Substitutions in a nanobody designed against a HicB-like antitoxin

The target was a HicB-like antitoxin domain-containing protein from Secundilactobacillus, possibly a single domain of it: MAQRLVYPAIFDPTVMINRVQITVPDVPGVKVMGTTNEQAAQKAAEAVGKELVKSNDELPVPSTPGELKTKPGQTVSFIVLDLDEYRK

The starting binder was a 119-residue nanobody: QVQLVESGGGLVQAGGSLRLSCTASGRTSSIDDMAWFRQAPGKEREFLATVDFDLDSTYYMDSVKGRFTISRDKGKNTVYLQMDSLKPEDTAVYYCTAYEDYPDPIEYWGQGTQVTVSS

Structure prediction before any mutation:
């Protein structure tokens, strides 16, 4: 509601069969593994929210999707979160 | 290195309930999540639900959402699958899995437990 954030993320289905890994380059330290793209994206949003509320620093500026370097089999999509859900 | 032991399967009438349990043993400190899958005869394996140990969050596939509940025993590497309002189409072998990312990504599978729902 109050503070919606959008970060591009790399989805990698090649790490393990039946799994997808998500990394968020603009938020270092976020790496999650999920069973479906949707479930993995939920985990990534939670991990981003928990990471970003740890400090008083300015929020990372989101890259554009074209700025992200990807390897064969990887795709770029967006992680959307409400940061206020993690502030308490 | 990790062994999974499932229990709680059996025969139940449609509309009934069962509670499956799965306990991980061995080198369990690196487990990141546990999950339930099932496989009916002649069908592909189907993911049902998972619980993440770090985020303490759960996720359900639509086919079981509202009827099945995954939970864990905090302090133990045990998860449960409470299955309510069972239907004959829930008949399958149910598998527990555990995933660890360190030192290398590995997914462990239990032997499976049969659930049979009679009409």
């Amino acid at each position: 509601m109050a503070q919606r954030l959008v970060y591009p993320a790399i989805f990698d289905p090649t790490v393990m069969i039946n799994r997808v890994q998500i990394t968020v380059p603009d938020v270092p330290g976020v790496k999650v593994m999920g069973t479906t793209n949707e479930q993995a994206a939920q985990k990534a949003a939670e991990a981003v929210g928990k990471e970003l509320v740890k400090s008083n620093d300015e929020l990372p500026v989101p890259s554009t999707p074209g700025e992200l370097k990807t390897k064969p089999g990887q795709t770029v999509s967006f992680i959307v979160l409400d940061l206020d859900e993690y502030r308490k | 290195q990790v062994q999974l032991v499932e229990s709680g399967g059996g025969l139940v009438q449609a509309g009934g309930s069962l509670r499956l349990s799965c306990t991980a043993s061995g080198r369990t400190s690196s487990i990141d999540d546990m999950a339930w899958f099932r496989q009916a005869p002649g069908k592909e394996r189907e993911f049902l639900a998972t619980v993440d140990f770090d985020l303490d969050s759960t996720y359900y596939m639509d086919s079981v959402k509202g009827r099945f509940t995954i939970s864990r025993d905090k302090g133990k590497n045990t998860v449960y699958l409470q299955m309510d309002s069972l239907k004959p189409e829930d008949t399958a072998v149910y598998y527990c899995t555990a995933y660890e990312d360190y030192p290398d990504p590995i997914e462990y599978w239990g032997q499976g437990t049969q659930v049979t729902v009679s009409s």

The target site combined helical residues (E38, Q39, Q42, K43, E46), strand residues (V32, M33) and loop residues (M16, N18, R19, T35, T36). Numbering runs sequentially along each chain, without an antibody scheme. All structures and outcomes here are predictions from modelling, with no experiment behind them. Each round was compared with the parent, meaning the best design up to that point. The first parent was the starting nanobody, which could not be placed reliably on the target.

Round 1 tried S57T in the binder's CDR2, and it ranked about the same. Threonine keeps serine's hydroxyl and adds a methyl group. Neither version had a dependable pose, and the parent stayed.

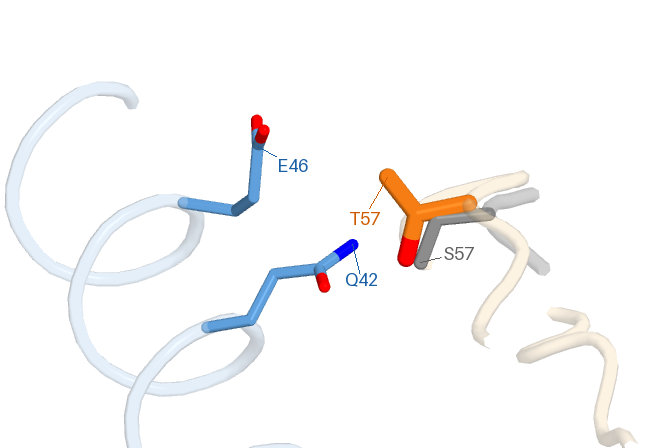
S57T near target Q42 and E46, with the old side chain in gray, the new one in orange and target residues in blue. Dashes in these pictures mark polar contacts in a single prediction; the description keeps to bonds found in a majority of the models.

In round 2, P105R in CDR3 came out behind in the prediction. It exchanged a small, rigid ring for a long, positively charged side chain. The binding mode remained uncertain, so no contact could account for the drop.

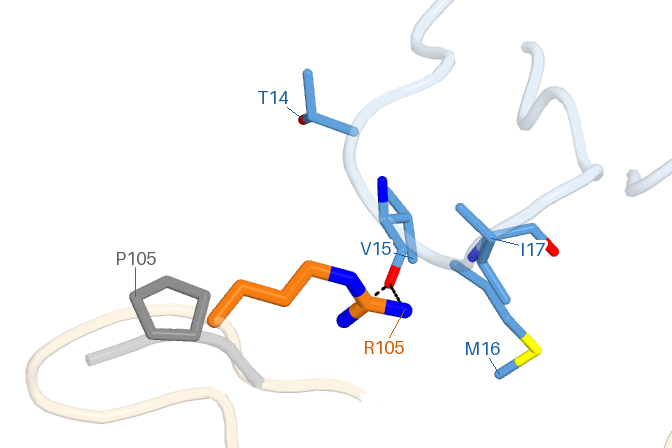
P105R near target T14, V15, M16 and I17, with the old binder overlaid on the new pose.

Round 3 made S57A in CDR2, which ranked worse. Alanine lacks the hydroxyl that serine and threonine share, but without a trustworthy pose no lost hydrogen bond could be identified.

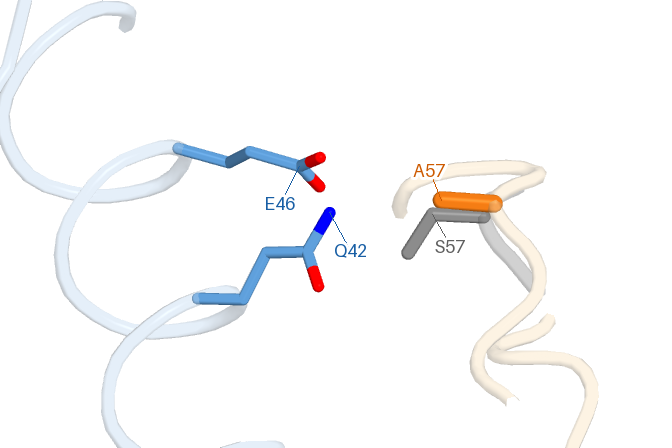
S57A beside target Q42 and E46.

Round 4 combined S57N in CDR2 with Y99N in CDR3, and the pair was expected to hurt. An amide replaced a small alcohol at one position and an aromatic ring at the other. The placement stayed unresolved, and this round could not separate their effects.

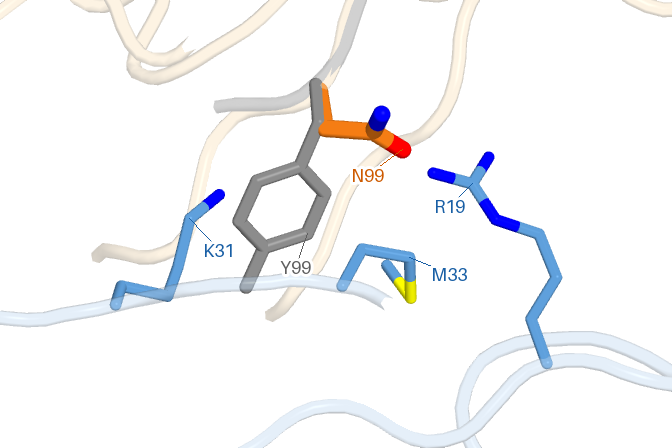
Y99N near target R19, K31 and M33, with the old binder overlaid on the new pose.

Y99K, in round 5, ranked worse than the parent. A flexible, positive side chain took the place of the CDR3 ring, again with no reliable interface to interpret.

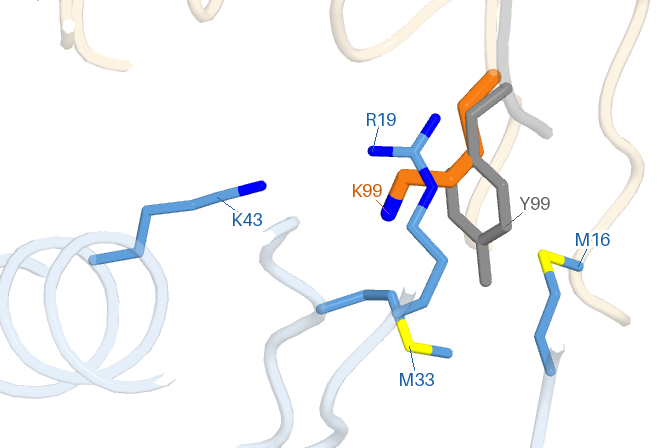
Y99K among target M16, R19, M33 and K43.

Round 6 tested Y99I, and the prediction was essentially unchanged. A branched hydrocarbon was thus tolerated better than lysine here, although the pose was still uncertain. The starting design remained the parent.

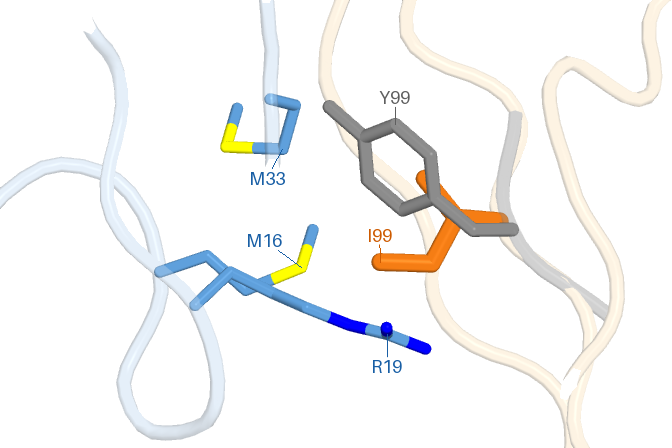
Y99I beside target M16, R19 and M33.

In round 7, D52F in CDR2 was predicted to weaken binding. It traded a short acid for a bulky, nonpolar ring. With neither design convincingly docked, the cause was unclear.

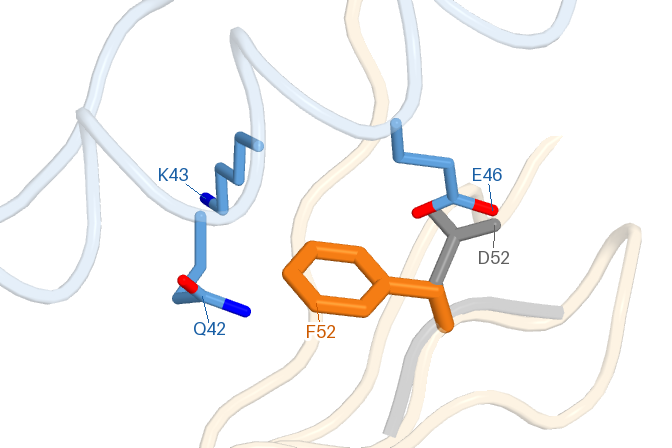
D52F near target Q42, K43 and E46, with the old binder overlaid on the new pose.

Round 8 tried S57N alone, and it ranked worse, still without a settled pose. This substitution may therefore have contributed to the loss in round 4, leaving the effect of Y99N unknown.

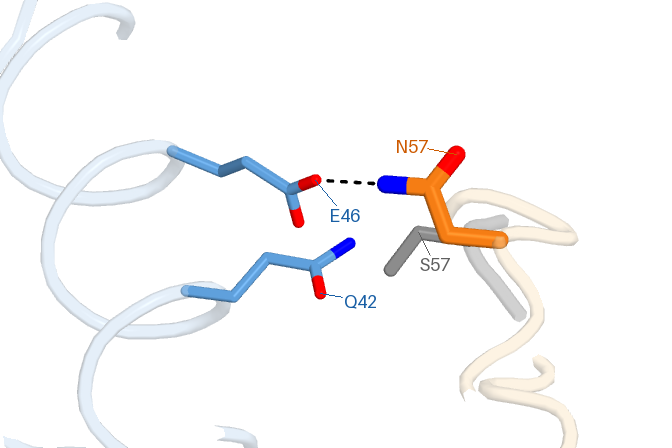
S57N beside target Q42 and E46.

Round 9 made Y99F, which came out ahead in the prediction. The nanobody now took up a well-defined position, with its F99 lying against target M16, R19 and M33. Methionine side chains and the hydrocarbon stem of arginine make good partners for an aromatic ring. Since phenylalanine differs from tyrosine only by the missing hydroxyl, this patch probably preferred a wholly nonpolar ring. That reading also fit the earlier variants, as isoleucine was nonpolar but offered no flat face, while lysine and asparagine brought polar ends. The Y99F design became the parent.

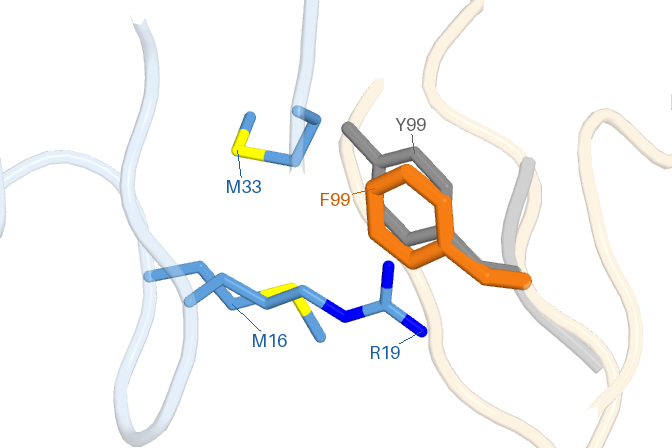
Y99F beside target M16, R19 and M33.

D33P in CDR1, tried in round 10, ranked far worse. The parent's D33 formed a salt bridge with target R19, whereas the proline variant had no dependable pose. Proline removes the charge and also constrains the backbone, and either could have mattered.

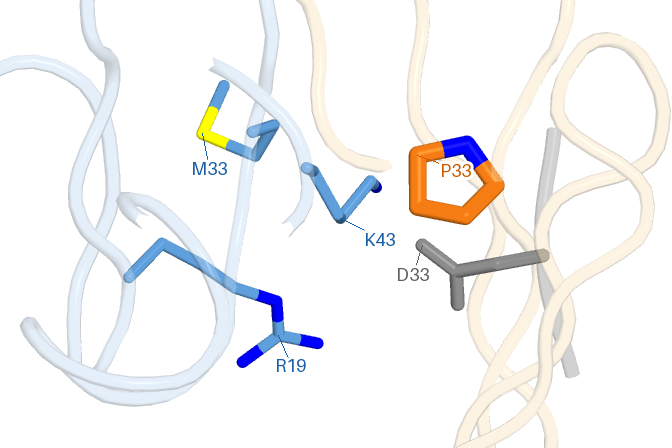
D33P near target R19, M33 and K43.

Round 11 introduced E100Y in CDR3, and it was expected to help. Neither the glutamate nor the tyrosine made a consistent contact with the target, and the neighbouring binder residue D101 lost a salt bridge to target K31. The contacts did not explain the gain, though an effect on the loop's shape was possible. E100Y was carried forward with Y99F.

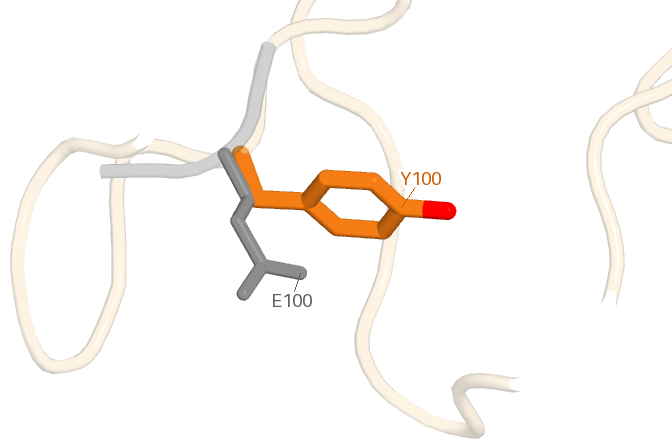
E100Y, with no target residue close enough to be drawn.

In round 12, D33N was predicted to weaken binding. The parent's D33 formed salt bridges with target R19 and K43, but asparagine, similar in size and neutral, only grazed them. Binder D32 picked up a salt bridge to K43, and binder D54 a backbone hydrogen bond with target K50. Meanwhile, binder D52 lost its packing against K43, and binder L55 lost its contacts with target A47 and K50. The negative charge at position 33 appeared to matter, and the parent was kept.

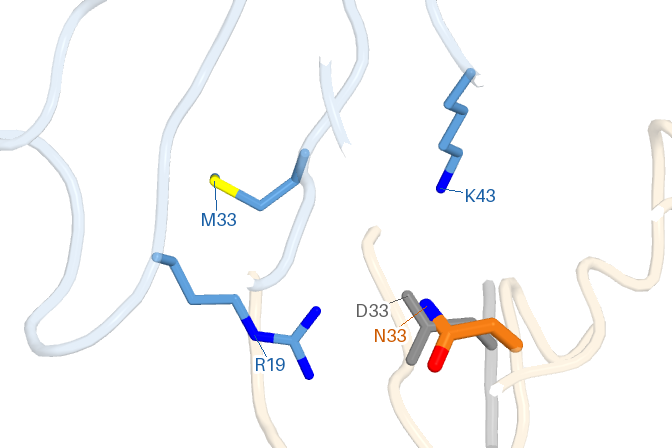
D33N near target R19, M33 and K43.

Round 13 paired D54V with S57K, both in CDR2, and the result ranked far better. Neither new side chain made much contact. Binder D54 had only brushed target K50, and V54 only brushed target E46. Binder S57 had hydrogen-bonded to E46, while K57 merely skimmed target Q42.

The rest of the interface shifted. Binder D33 gave up its salt bridge to target K43 and gained a hydrogen bond to target Q39. Binder T50 exchanged packing against Q39 for a hydrogen bond to target T35, framework F37 came to rest on target N18, and binder D52 no longer leaned on K43. The gain may have come from this reseating, or from a less negative CDR2 near the acidic E46. Neither substitution was tested alone, so neither could take the credit. Both entered the parent.

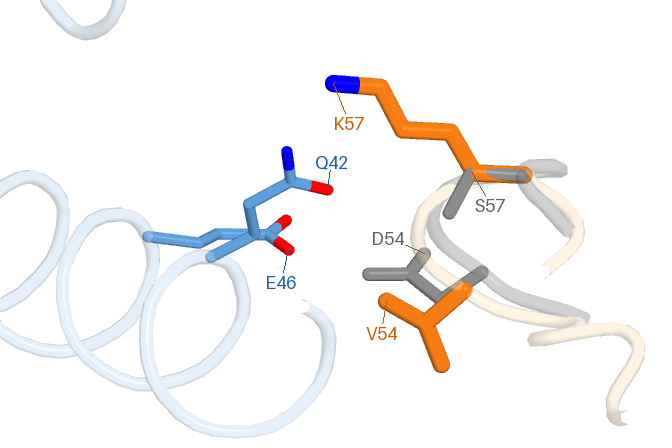
S57K and D54V near target Q42 and E46, with the old binder overlaid on the new pose.

D33E, in round 14, came out far behind in the prediction. The parent's aspartate reached both target R19, by a salt bridge, and Q39, by a hydrogen bond. Glutamate kept the charge but added a methylene, and the pose became unreliable. Together with D33N, this suggested that the position needed both the charge and the short reach of aspartate.

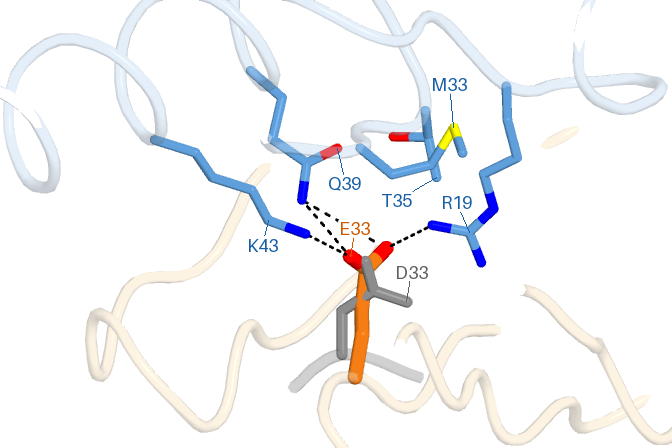
D33E among target R19, M33, T35, Q39 and K43.

Round 15 tried L55I in CDR2, which ranked far worse. Binder L55 had nestled against Q42, K43 and E46 on the target helix, whose side chains have nonpolar stems despite their polar tips. With isoleucine, no reliable placement was found. It branches closer to the backbone than leucine, so shape probably mattered as well as hydrophobicity.

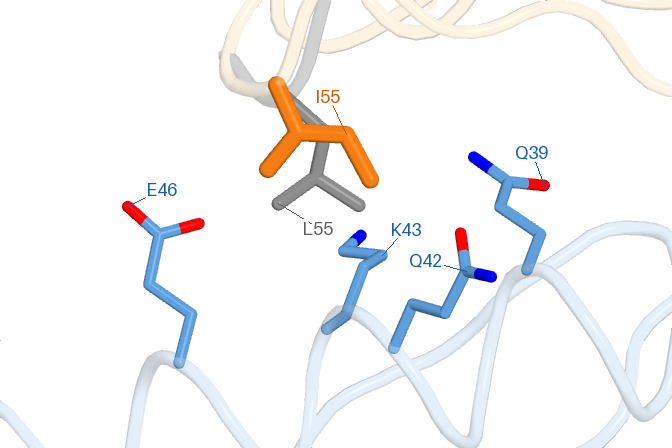
L55I near target Q39, Q42, K43 and E46, with the variant overlaid on the earlier pose.

In round 16, L55H was predicted to weaken binding greatly. Histidine touched target E46 and hydrogen-bonded to it, but lacked leucine's contacts with Q42 and K43. Binder K57 gained a hydrogen bond to Q42, while binder Y59 lost its packing there. The new polar contacts apparently could not replace leucine's broader fit along the helix.

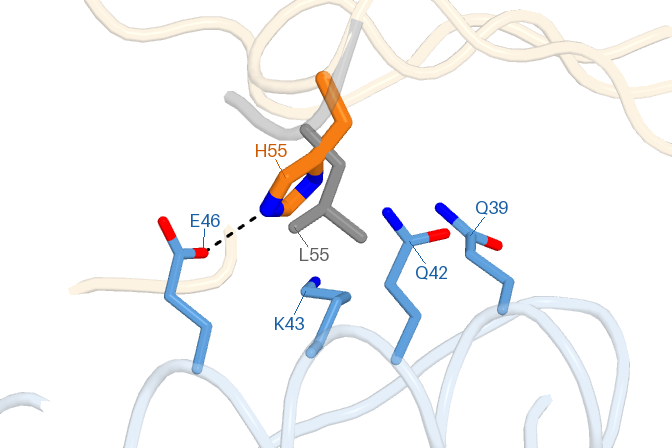
L55H beside target Q39, Q42, K43 and E46.

Round 17 made D101M in CDR3, and it ranked far worse. The aspartate had rested on target V32, hydrogen-bonded to the backbone of M33 and formed a salt bridge with K43. Methionine lay against target K31, V32 and M33 but made neither polar contact. Binder D33 regained its salt bridge to K43, yet binder T50 lost its hydrogen bond to target T35 and binder P105 came away from target M16. Nonpolar contact seemed a poor substitute for an acid that held both a strand and the helix.

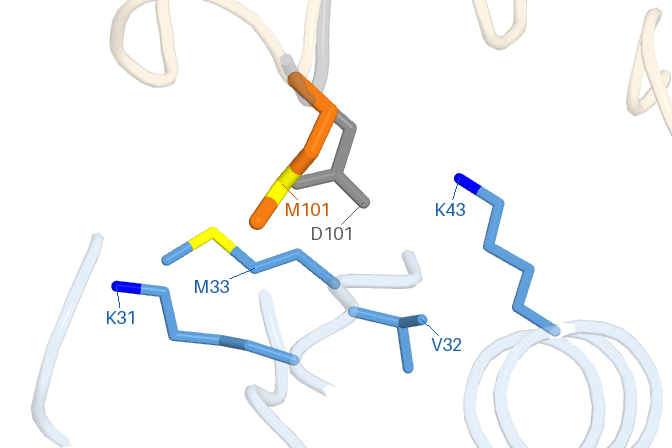
D101M beside target K31, V32, M33 and K43.

D33K, in round 18, was expected to hurt badly. The aspartate's links to target R19 and Q39 gave way to an uncertain pose. A long, positive side chain would probably be repelled by R19, consistent with the preference for a short acid. The parent stayed.

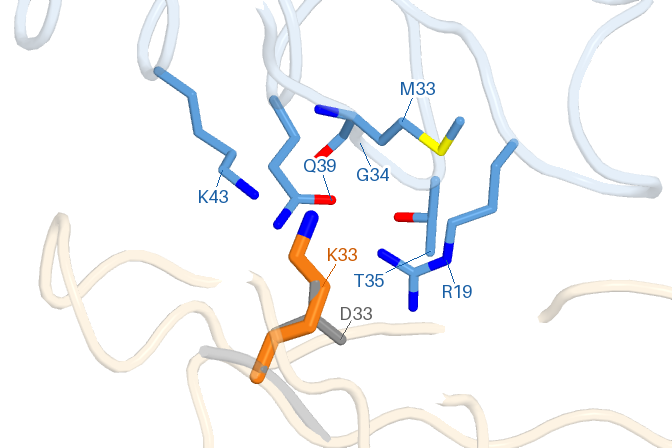
D33K among target R19, M33, T35, Q39 and K43, with the variant overlaid on the earlier pose.

The best design was the one from round 13, carrying D54V, S57K, Y99F and E100Y. It ranked far better than the start and had a confidently predicted interface: QVQLVESGGGLVQAGGSLRLSCTASGRTSSIDDMAWFRQAPGKEREFLATVDFVLDKTYYMDSVKGRFTISRDKGKNTVYLQMDSLKPEDTAVYYCTAFYDYPDPIEYWGQGTQVTVSS

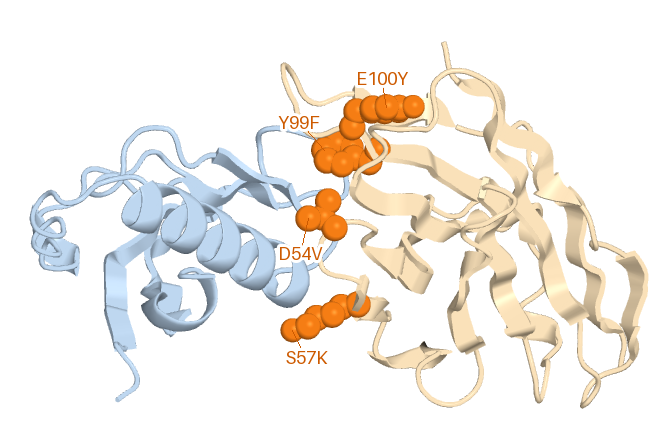
The whole final complex, with the target in pale blue, the binder in pale orange and side chains that differ from the start as orange spheres.

Against this target, the predictions favored a nonpolar patch supported by precisely placed acids. Binder F99 covered target M16, R19 and M33, with P105 also on the two methionines. Binder D33 and E107 paired with target R19, while D32 and D101 paired with K43. Along the target helix, binder L55 and Y59 supplied packing, and D33, D52 and Y59 supplied hydrogen bonds. Binder F37 met target N18, F47 covered T35 and T36, and T50 hydrogen-bonded to T35. The roles of D32, F37, F47, T50, Y59 and E107 rested on modelled contacts alone, since none was varied.

The clearest predicted preferences were for phenylalanine at binder position 99, aspartate at 33 and 101, and leucine at 55. Tyrosine at 100 and the V54 and K57 pair were also favored, despite making little direct contact. The predictions argued against lengthening, neutralizing or reversing the acid at 33, putting isoleucine or histidine at 55, and trading the polar contacts of D101 for nonpolar bulk. With less structural support, they also disfavored lysine at 99, phenylalanine at 52, arginine at 105, and alanine or asparagine at 57.